Student: One tyrosine of the target nestles against the binder's first two helices. The target is a four helix bundle protein from Bacteroidota, possibly a single domain, and its sequence is MSYDMTDLNNKPLTFFRFEDLRIYHKALDYIFWVQKISQQFPEDADKSLAQGFCDAARQIPLRIAEGSAREKQQFVQYLKEAKSSIRSCLVYATLVHRHGFITDSEEEDSRNQLMEMTKMLGALITSLQKGAMTSQEQYDEDFYPSKNW

The starting design is a 93-residue minibinder: GLTLREILLAFRDLADEYDSAALKEAYISFADFYTQNYGDPDADPSGPYDVEALRDQQDALIAIFIVGDLTDEQREAMREAIEAFRRFIERVQ

Co-folded model of the target and the binder:
């Protein structure tokens, strides 16, 4: 099957459109980061701690993916659930840090990734909550740019 | 490739052409972003660009595209505008 090159510089979007979201890929990167650092936990450490941390991280992109198949209001709720999973990851990172399983630098790295994803999800939720009804009213008001552009 | 202002105008043109809440939402979202980062919608910035802000705006447009109630024609037109913005981001990053 030949690819349609007459799309004139269009790139093909994926069949599963949530894969086009940058936040989805940031969440996947965070999962791999958590899996990597969990391998350095001591062999005699509580296995449920590493498993819980990894499980919480996996929920972030899973909620995004499921939400993308829903209507807008439900998508917003699934994005809020992804933010809840980020808070769970923050708790787990604190726990493994206090156990001495990760360094101060690794805890800060985790925190920065979680903060970035929280900001991205917050912006996305805000954009979706501005909604079609508000869009019509704002479109008809002073928000319209100059006629010369 | 298109300038950032030309991409904003592309979204405006789609919102003007089609009776679609999603396309109007996309234009308003991009115009808000543009004003917040460059002040005047008539400005034609040449840089430097806040690449992370550009990428955040890209996700906002994609989210509107995902959940928007769009006809096939409107969806293809919006896809082309989003892709033009993505190419712009690639050029300036």
């Amino acid at each position: 099957m030949s690819y349609d090159m007459t799309d004139l510089n269009n790139k093909p979007l994926t069949f599963f459109r949530f894969e086009d979201l940058r936040i989805y890929h940031k969440a996947l990167d965070y999962i791999f980061w958590v899996q990597k650092i969990s391998q350095q936990f001591p062999e005699d450490a509580d296995k449920s701690l590493a498993q819980g941390f990894c499980d919480a991280a996996r929920q972030i992109p899973l909620r995004i993916a499921e939400g993308s198949a829903r209507e807008k209001q439900q998508f917003v709720q699934y994005l809020k659930e992804a933010k809840s999973s980020i808070r769970s990851c923050l708790v787990y990172a604190t726990l493994v840090h206090r156990h001495g399983f990760i360094t101060d630098s690794e805890e800060e790295d985790s925190r920065n990734q979680l903060m970035e994803m929280t900001k991205m999800l917050g912006a996305l939720i805000t954009s979706l909550q501005k909604g079609a009804m508000t869009s019509q009213e704002q479109y008809d008001e002073d928000f319209y740019p100059s006629k010369n552009w | 490739g298109l300038t950032l202002r030309e991409i904003l105008l592309a979204f405006r043109d789609l919102a003007d052409e089609y009776d679609s809440a999603a396309l109007k939402e996309a234009y308003i979202s991009f115009a808000d972003f543009y004003t917040q980062n460059y002040g005047d919608p008539d400005a034609d910035p040449s840089g430097p660009y806040d690449v992370e802000a550009l990428r955040d705006q890209q996700d906002a447009l994609i989210a509107i595209f995902i959940v928007g109630d769009l006809t096939d024609e409107q969806r293809e037109a919006m896809r082309e505008a989003i892709e033009a913005f993505r190419r712009f981001i690639e050029r300036v990053q």

How does the rest of it fit?

Tutor: That tyrosine is Y139. Binder helix 3 runs along target L21, R22 and L124, while helix 4 passes L13 and R17. Every complex here is a computed model, and every outcome a prediction drawn from it rather than a measurement. We compare each mutant with the baseline, the best design so far.

Student: What does R86W do in binder helix 4?

Tutor: Predicted affinity falls sharply, and the model finds no reliable placement for the binder. R86 only grazes target K11, so its contacts don't explain such a loss.

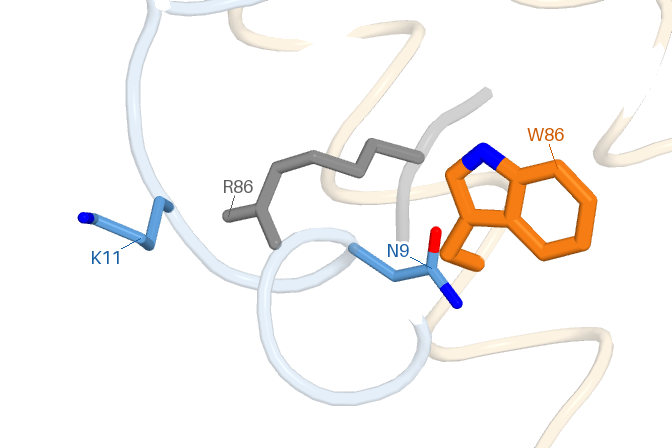
R86W near target N9 and K11, with the old side chain gray, the new one orange and target residues blue. Only one of the repeated predictions is pictured each time, with dashes for its possible hydrogen bonds; the text follows the consensus of the predictions, so the two can differ.

Student: And R12N+F65W, in helices 1 and 3?

Tutor: That ranks about level, so the baseline stays. Binder R12 rests on target Y144, whereas the shorter asparagine just brushes P145. At 65, tryptophan keeps the contact with target R17 and trades L13 for T14, suggesting room for a larger ring.

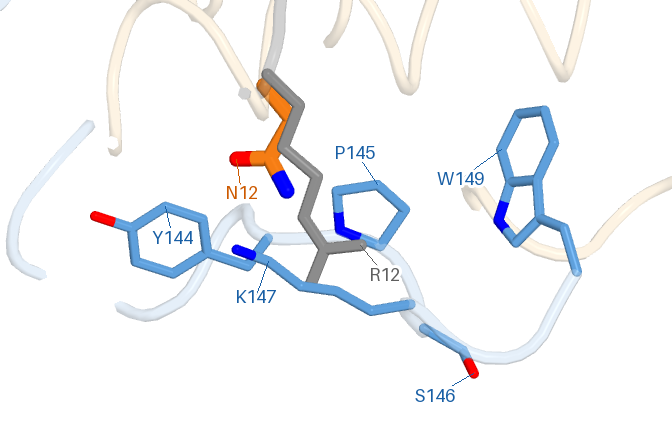
R12N with target Y144, P145 and W149.

Student: What about Y27F+D59W, in helices 2 and 3?

Tutor: It ranks far lower, with no dependable complex. Binder Y27 lies against target Y139. D59 sits on target L21 and R22 and hydrogen bonds to the backbone of R22 and I23. Tryptophan cannot accept those bonds as a carboxylate does, which is a plausible cause, though Y27 loses its hydroxyl too.

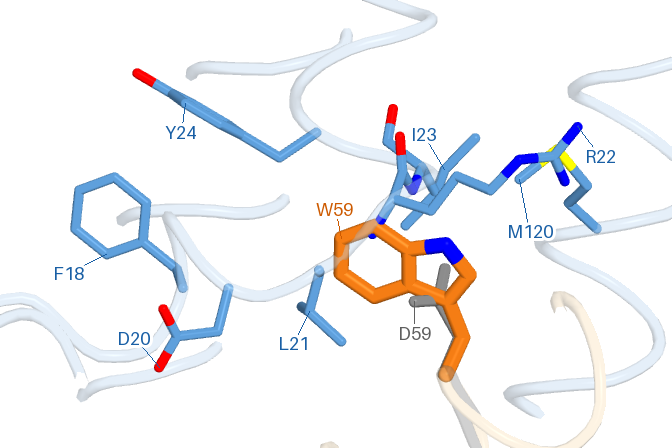
D59W overlaid on the baseline pose, with target L21, R22 and I23.

Student: How does P41I+R86D fare?

Tutor: Predicted affinity is essentially unchanged. In the binder's loop, isoleucine touches target P145 as proline does, and D86 skims K11 as arginine does. Position 86 apparently needs no positive charge, so the trouble with tryptophan may be its bulk or hydrophobicity.

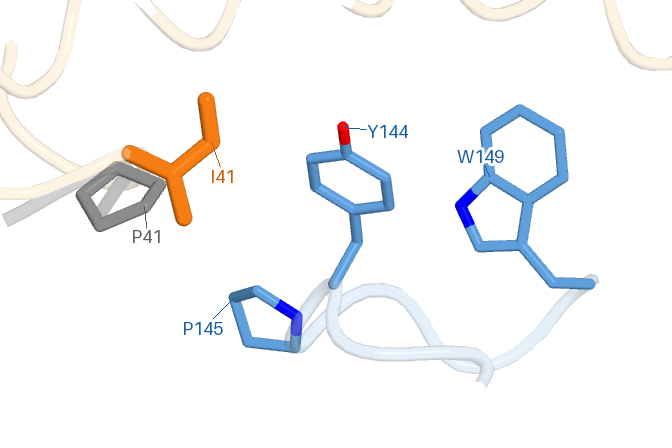
P41I with target Y144, P145 and W149.

Student: Suppose we take D59H+R79Y?

Tutor: Predicted affinity is much lower, and the binding arrangement becomes uncertain. Binder R79, in helix 4, normally leans on target L13. Histidine can hydrogen bond, but it lacks aspartate's shape and charge, so it may fit the backbone of target R22 and I23 poorly. Either change could contribute.

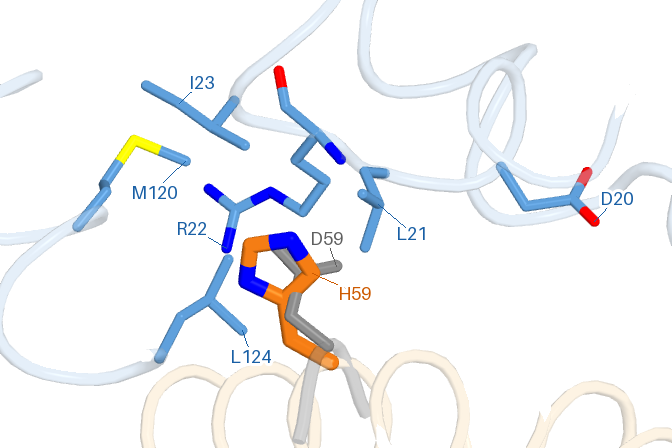
D59H with target L21, R22 and I23.

Student: What happens with L9M in helix 1?

Tutor: The ranking hardly moves. Binder L9 meets target W149, while methionine finds no lasting partner, and binder A31 also loses target F143. These contacts with the target's tail seem to contribute little.

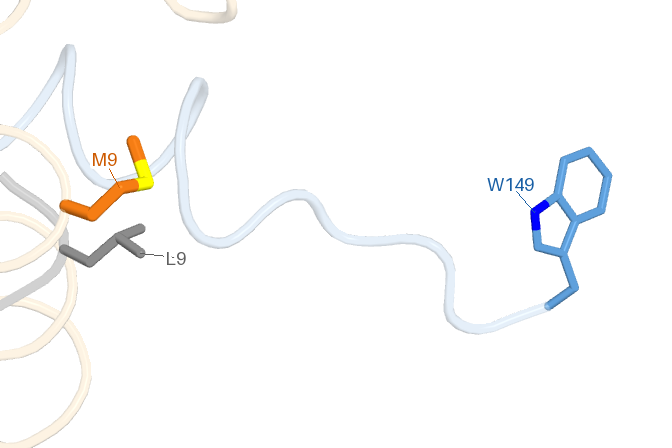
L9M with target W149.

Student: And D56I in helix 3?

Tutor: Predicted affinity rises, making this the new baseline. Binder D56 forms a salt bridge with target R22; isoleucine gives that up and settles against M120. Binder S29 also gains a hydrogen bond to target S127. Covering a greasy methionine is probably worth more here than an ion pair that water can compete with.

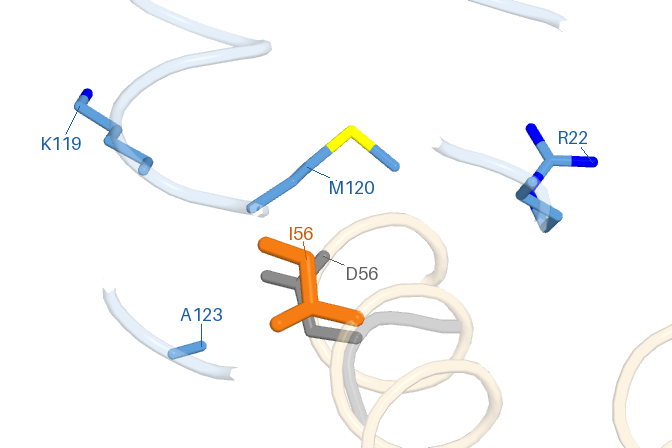
D56I with target R22, K119, M120 and A123.

Student: What does D59F+R79P do to that baseline?

Tutor: It ranks much lower, and no convincing binding mode emerges. Phenylalanine cannot make D59's bonds to the target backbone, and proline at 79 may distort binder helix 4. Every ring tried at 59 comes with a steep predicted loss, which implicates that position, although each has a companion change.

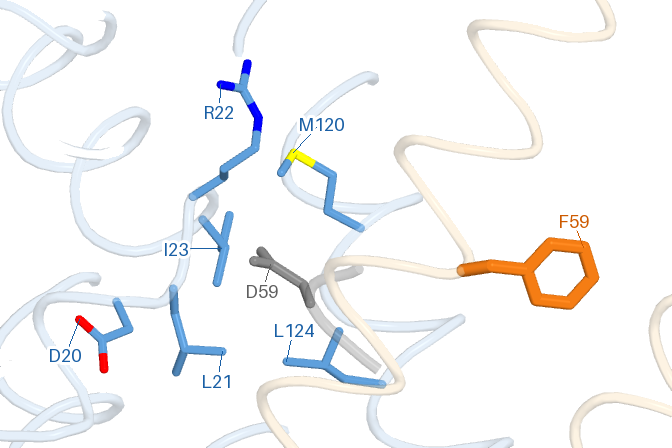
D59F overlaid on the baseline pose, with target L21, R22 and I23.

Student: How about E25R+R86W?

Tutor: Predicted affinity falls steeply, leaving the binder's position unresolved. E25, in binder helix 2, pairs with target K72 and touches G131 and S135, so arginine would bring like charges together. In this baseline, binder R86 also hydrogen bonds to the backbone of target N9. Since R86W alone ranks far lower in the starting design, we cannot single out E25R.

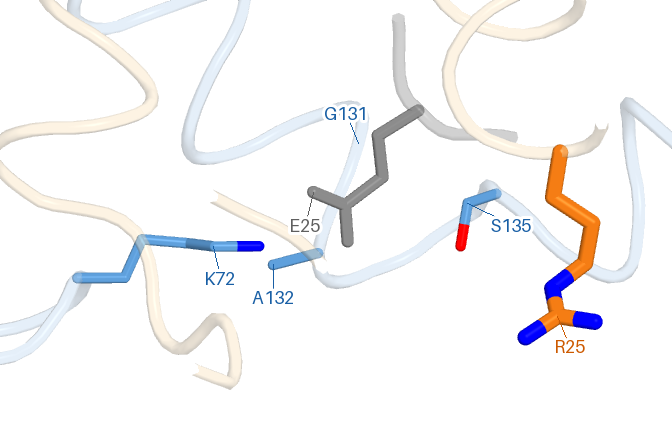
E25R overlaid on the baseline pose, with target K72, G131 and S135.

Student: And E25I+A63P?

Tutor: This mutant ranks far below the baseline, without a trustworthy docked structure. Isoleucine cannot form the salt bridge to target K72. Binder A63 tucks against target L124 and L128, and a proline there would interrupt the backbone hydrogen bonding of helix 3. Either could be responsible.

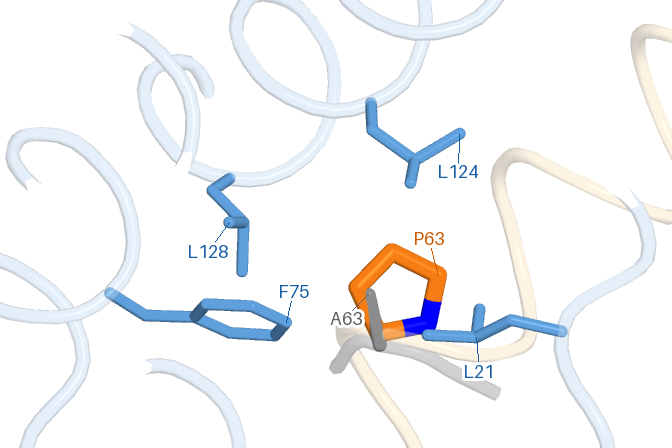
A63P with target L21, F75, L124 and L128.

Student: What comes of E83R+E90I in helix 4?

Tutor: Predicted affinity holds about steady. Binder E83 has no persistent partner in this baseline, and arginine only brushes target P12 and L13. E90 grazes target N9 and N10, isoleucine just N9. Binder P41 loses target W149 as well. These positions are probably too peripheral for their charge to matter much.

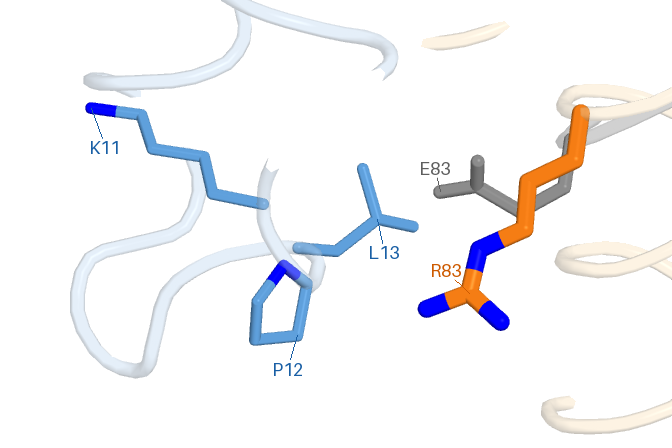
E83R with target K11, P12 and L13.

Student: What about V67Q in helix 3?

Tutor: It ranks lower. Like valine, glutamine contacts target K72 and F75, and it adds hydrogen bonds to the backbone of S68, R70 and K72. But binder A63 loses target L124 and L128. The longer polar side chain may shift the helix off those leucines, costing more than the new bonds return.

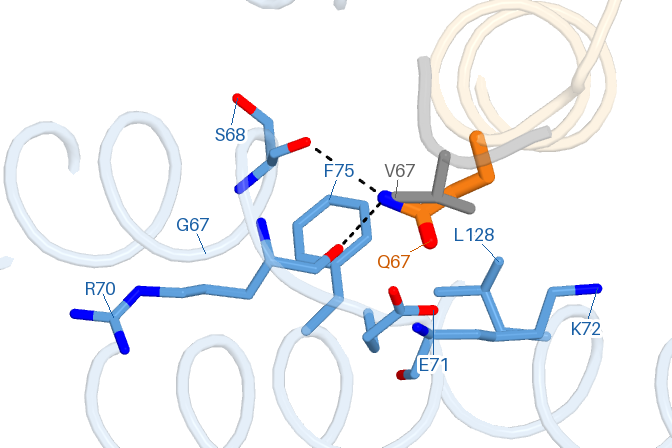
V67Q with target S68, R70, K72, F75 and L128.

Student: And I66R+V67L, side by side on that helix?

Tutor: Predicted affinity is far lower, and the model cannot settle on a complex. Binder I66 fits against target R17, L21 and S68, so arginine would put a positive charge beside R17 and a hydrophobic leucine. Leucine at 67, like glutamine, may reach too far for the space by target F75. The two effects cannot be separated.

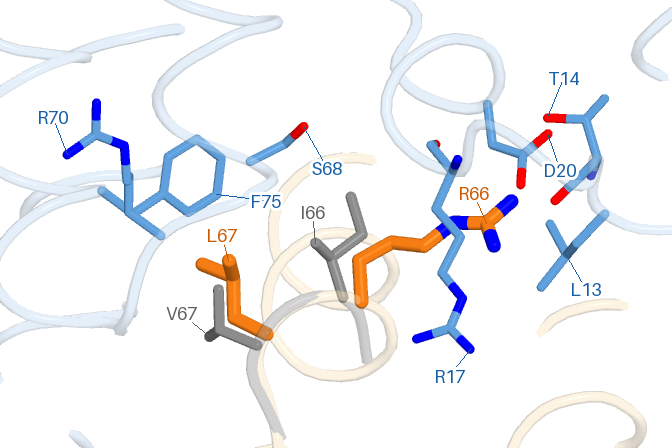
I66R+V67L overlaid on the baseline pose, with target R17, S68, R70 and F75.

Student: How does A60V+F65L turn out, also in helix 3?

Tutor: It ranks far higher and becomes the baseline, with D56I retained. Binder A60 scarcely reaches target L124 and S127, whereas valine sits against both and A123. F65 rests on target L13, while leucine only skims L13 and R17, and the bond from binder S29 to target S127 disappears. Valine filling a gap is an appealing explanation, but neither change is tested alone.

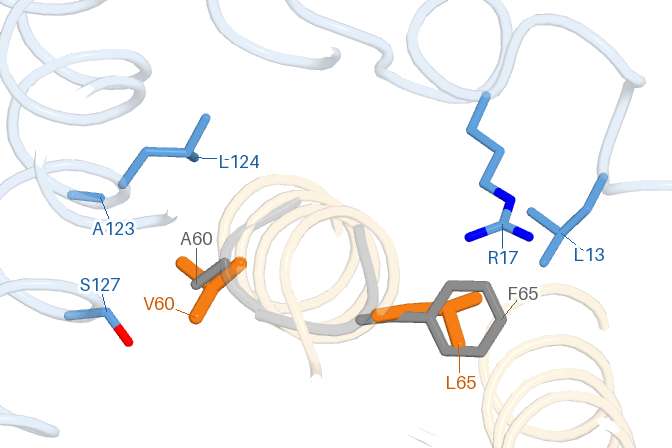
A60V+F65L with target L13, R17, A123, L124 and S127.

Student: What about R55E+R75W, in helices 3 and 4?

Tutor: Predicted affinity is higher, so both changes join the baseline. Binder R55 lies against target R22, and binder R75 against target R17, each beside a like charge. E55 now forms a salt bridge with R22, though it is near target E116, and W75 keeps the R17 contact without the charge.

Binder Q58 also gains a hydrogen bond to R22, the backbone of binder L70 bonds to R17, and I66 reaches target F18, while R79 leaves L13. Relieving repulsion probably helps, but the credit belongs to the pair.

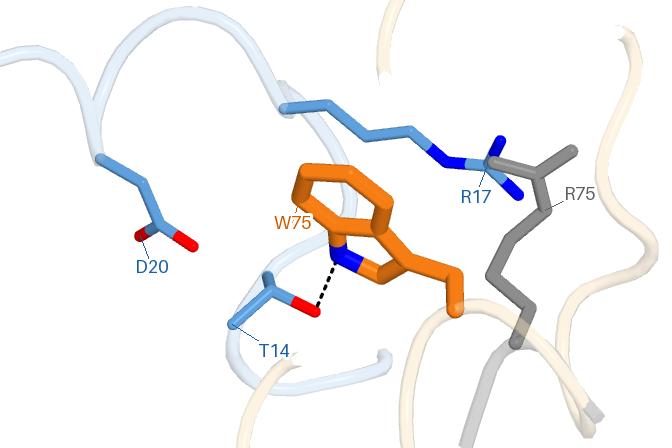
R75W with target T14, R17 and D20.

Student: Which design is best overall?

Tutor: The one carrying R55E+D56I+A60V+F65L+R75W. It ranks far higher than the start, and its interface is modelled with confidence. Its sequence is GLTLREILLAFRDLADEYDSAALKEAYISFADFYTQNYGDPDADPSGPYDVEALEIQQDVLIAILIVGDLTDEQWEAMREAIEAFRRFIERVQ

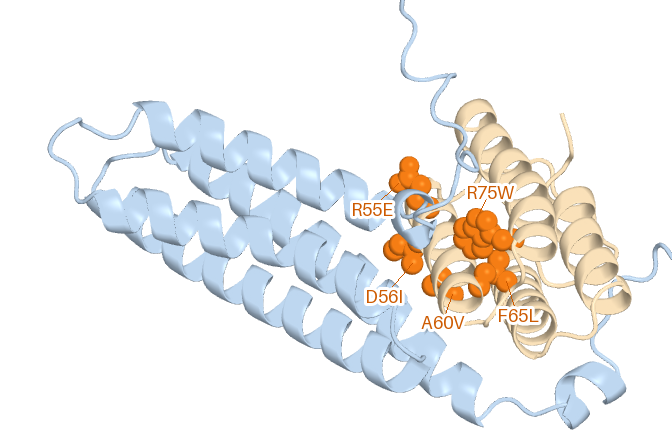
The final complex, with the target pale blue, the binder pale orange and side chains that differ from the start as orange spheres.

Student: So what does this target want from a binder?

Tutor: The predictions favor a helix 3 with compact hydrophobic side chains: I56 on target M120, V60 and A63 by L124, I66 by F18 and L21, and V67 against F75. Of these, only the gain from I56 is isolated.

Around target R22 and R17, they favor acidic or neutral partners such as binder E55 and W75, although D56I shows that a salt bridge can be worth trading for hydrophobic contact. They also support keeping binder D59 on the backbone of target R22 and I23, and E25 opposite target K72, with the caveat that neither is changed alone. Binder helices 1 and 2 cradle target Y139 in both the starting and final models, while positions 9, 12, 41, 83 and 90 tolerate the changes tried.

The changes to avoid, going by these predictions, are rings at 59, longer side chains at 67, arginine at 66, prolines within helices 3 and 4, and tryptophan at 86.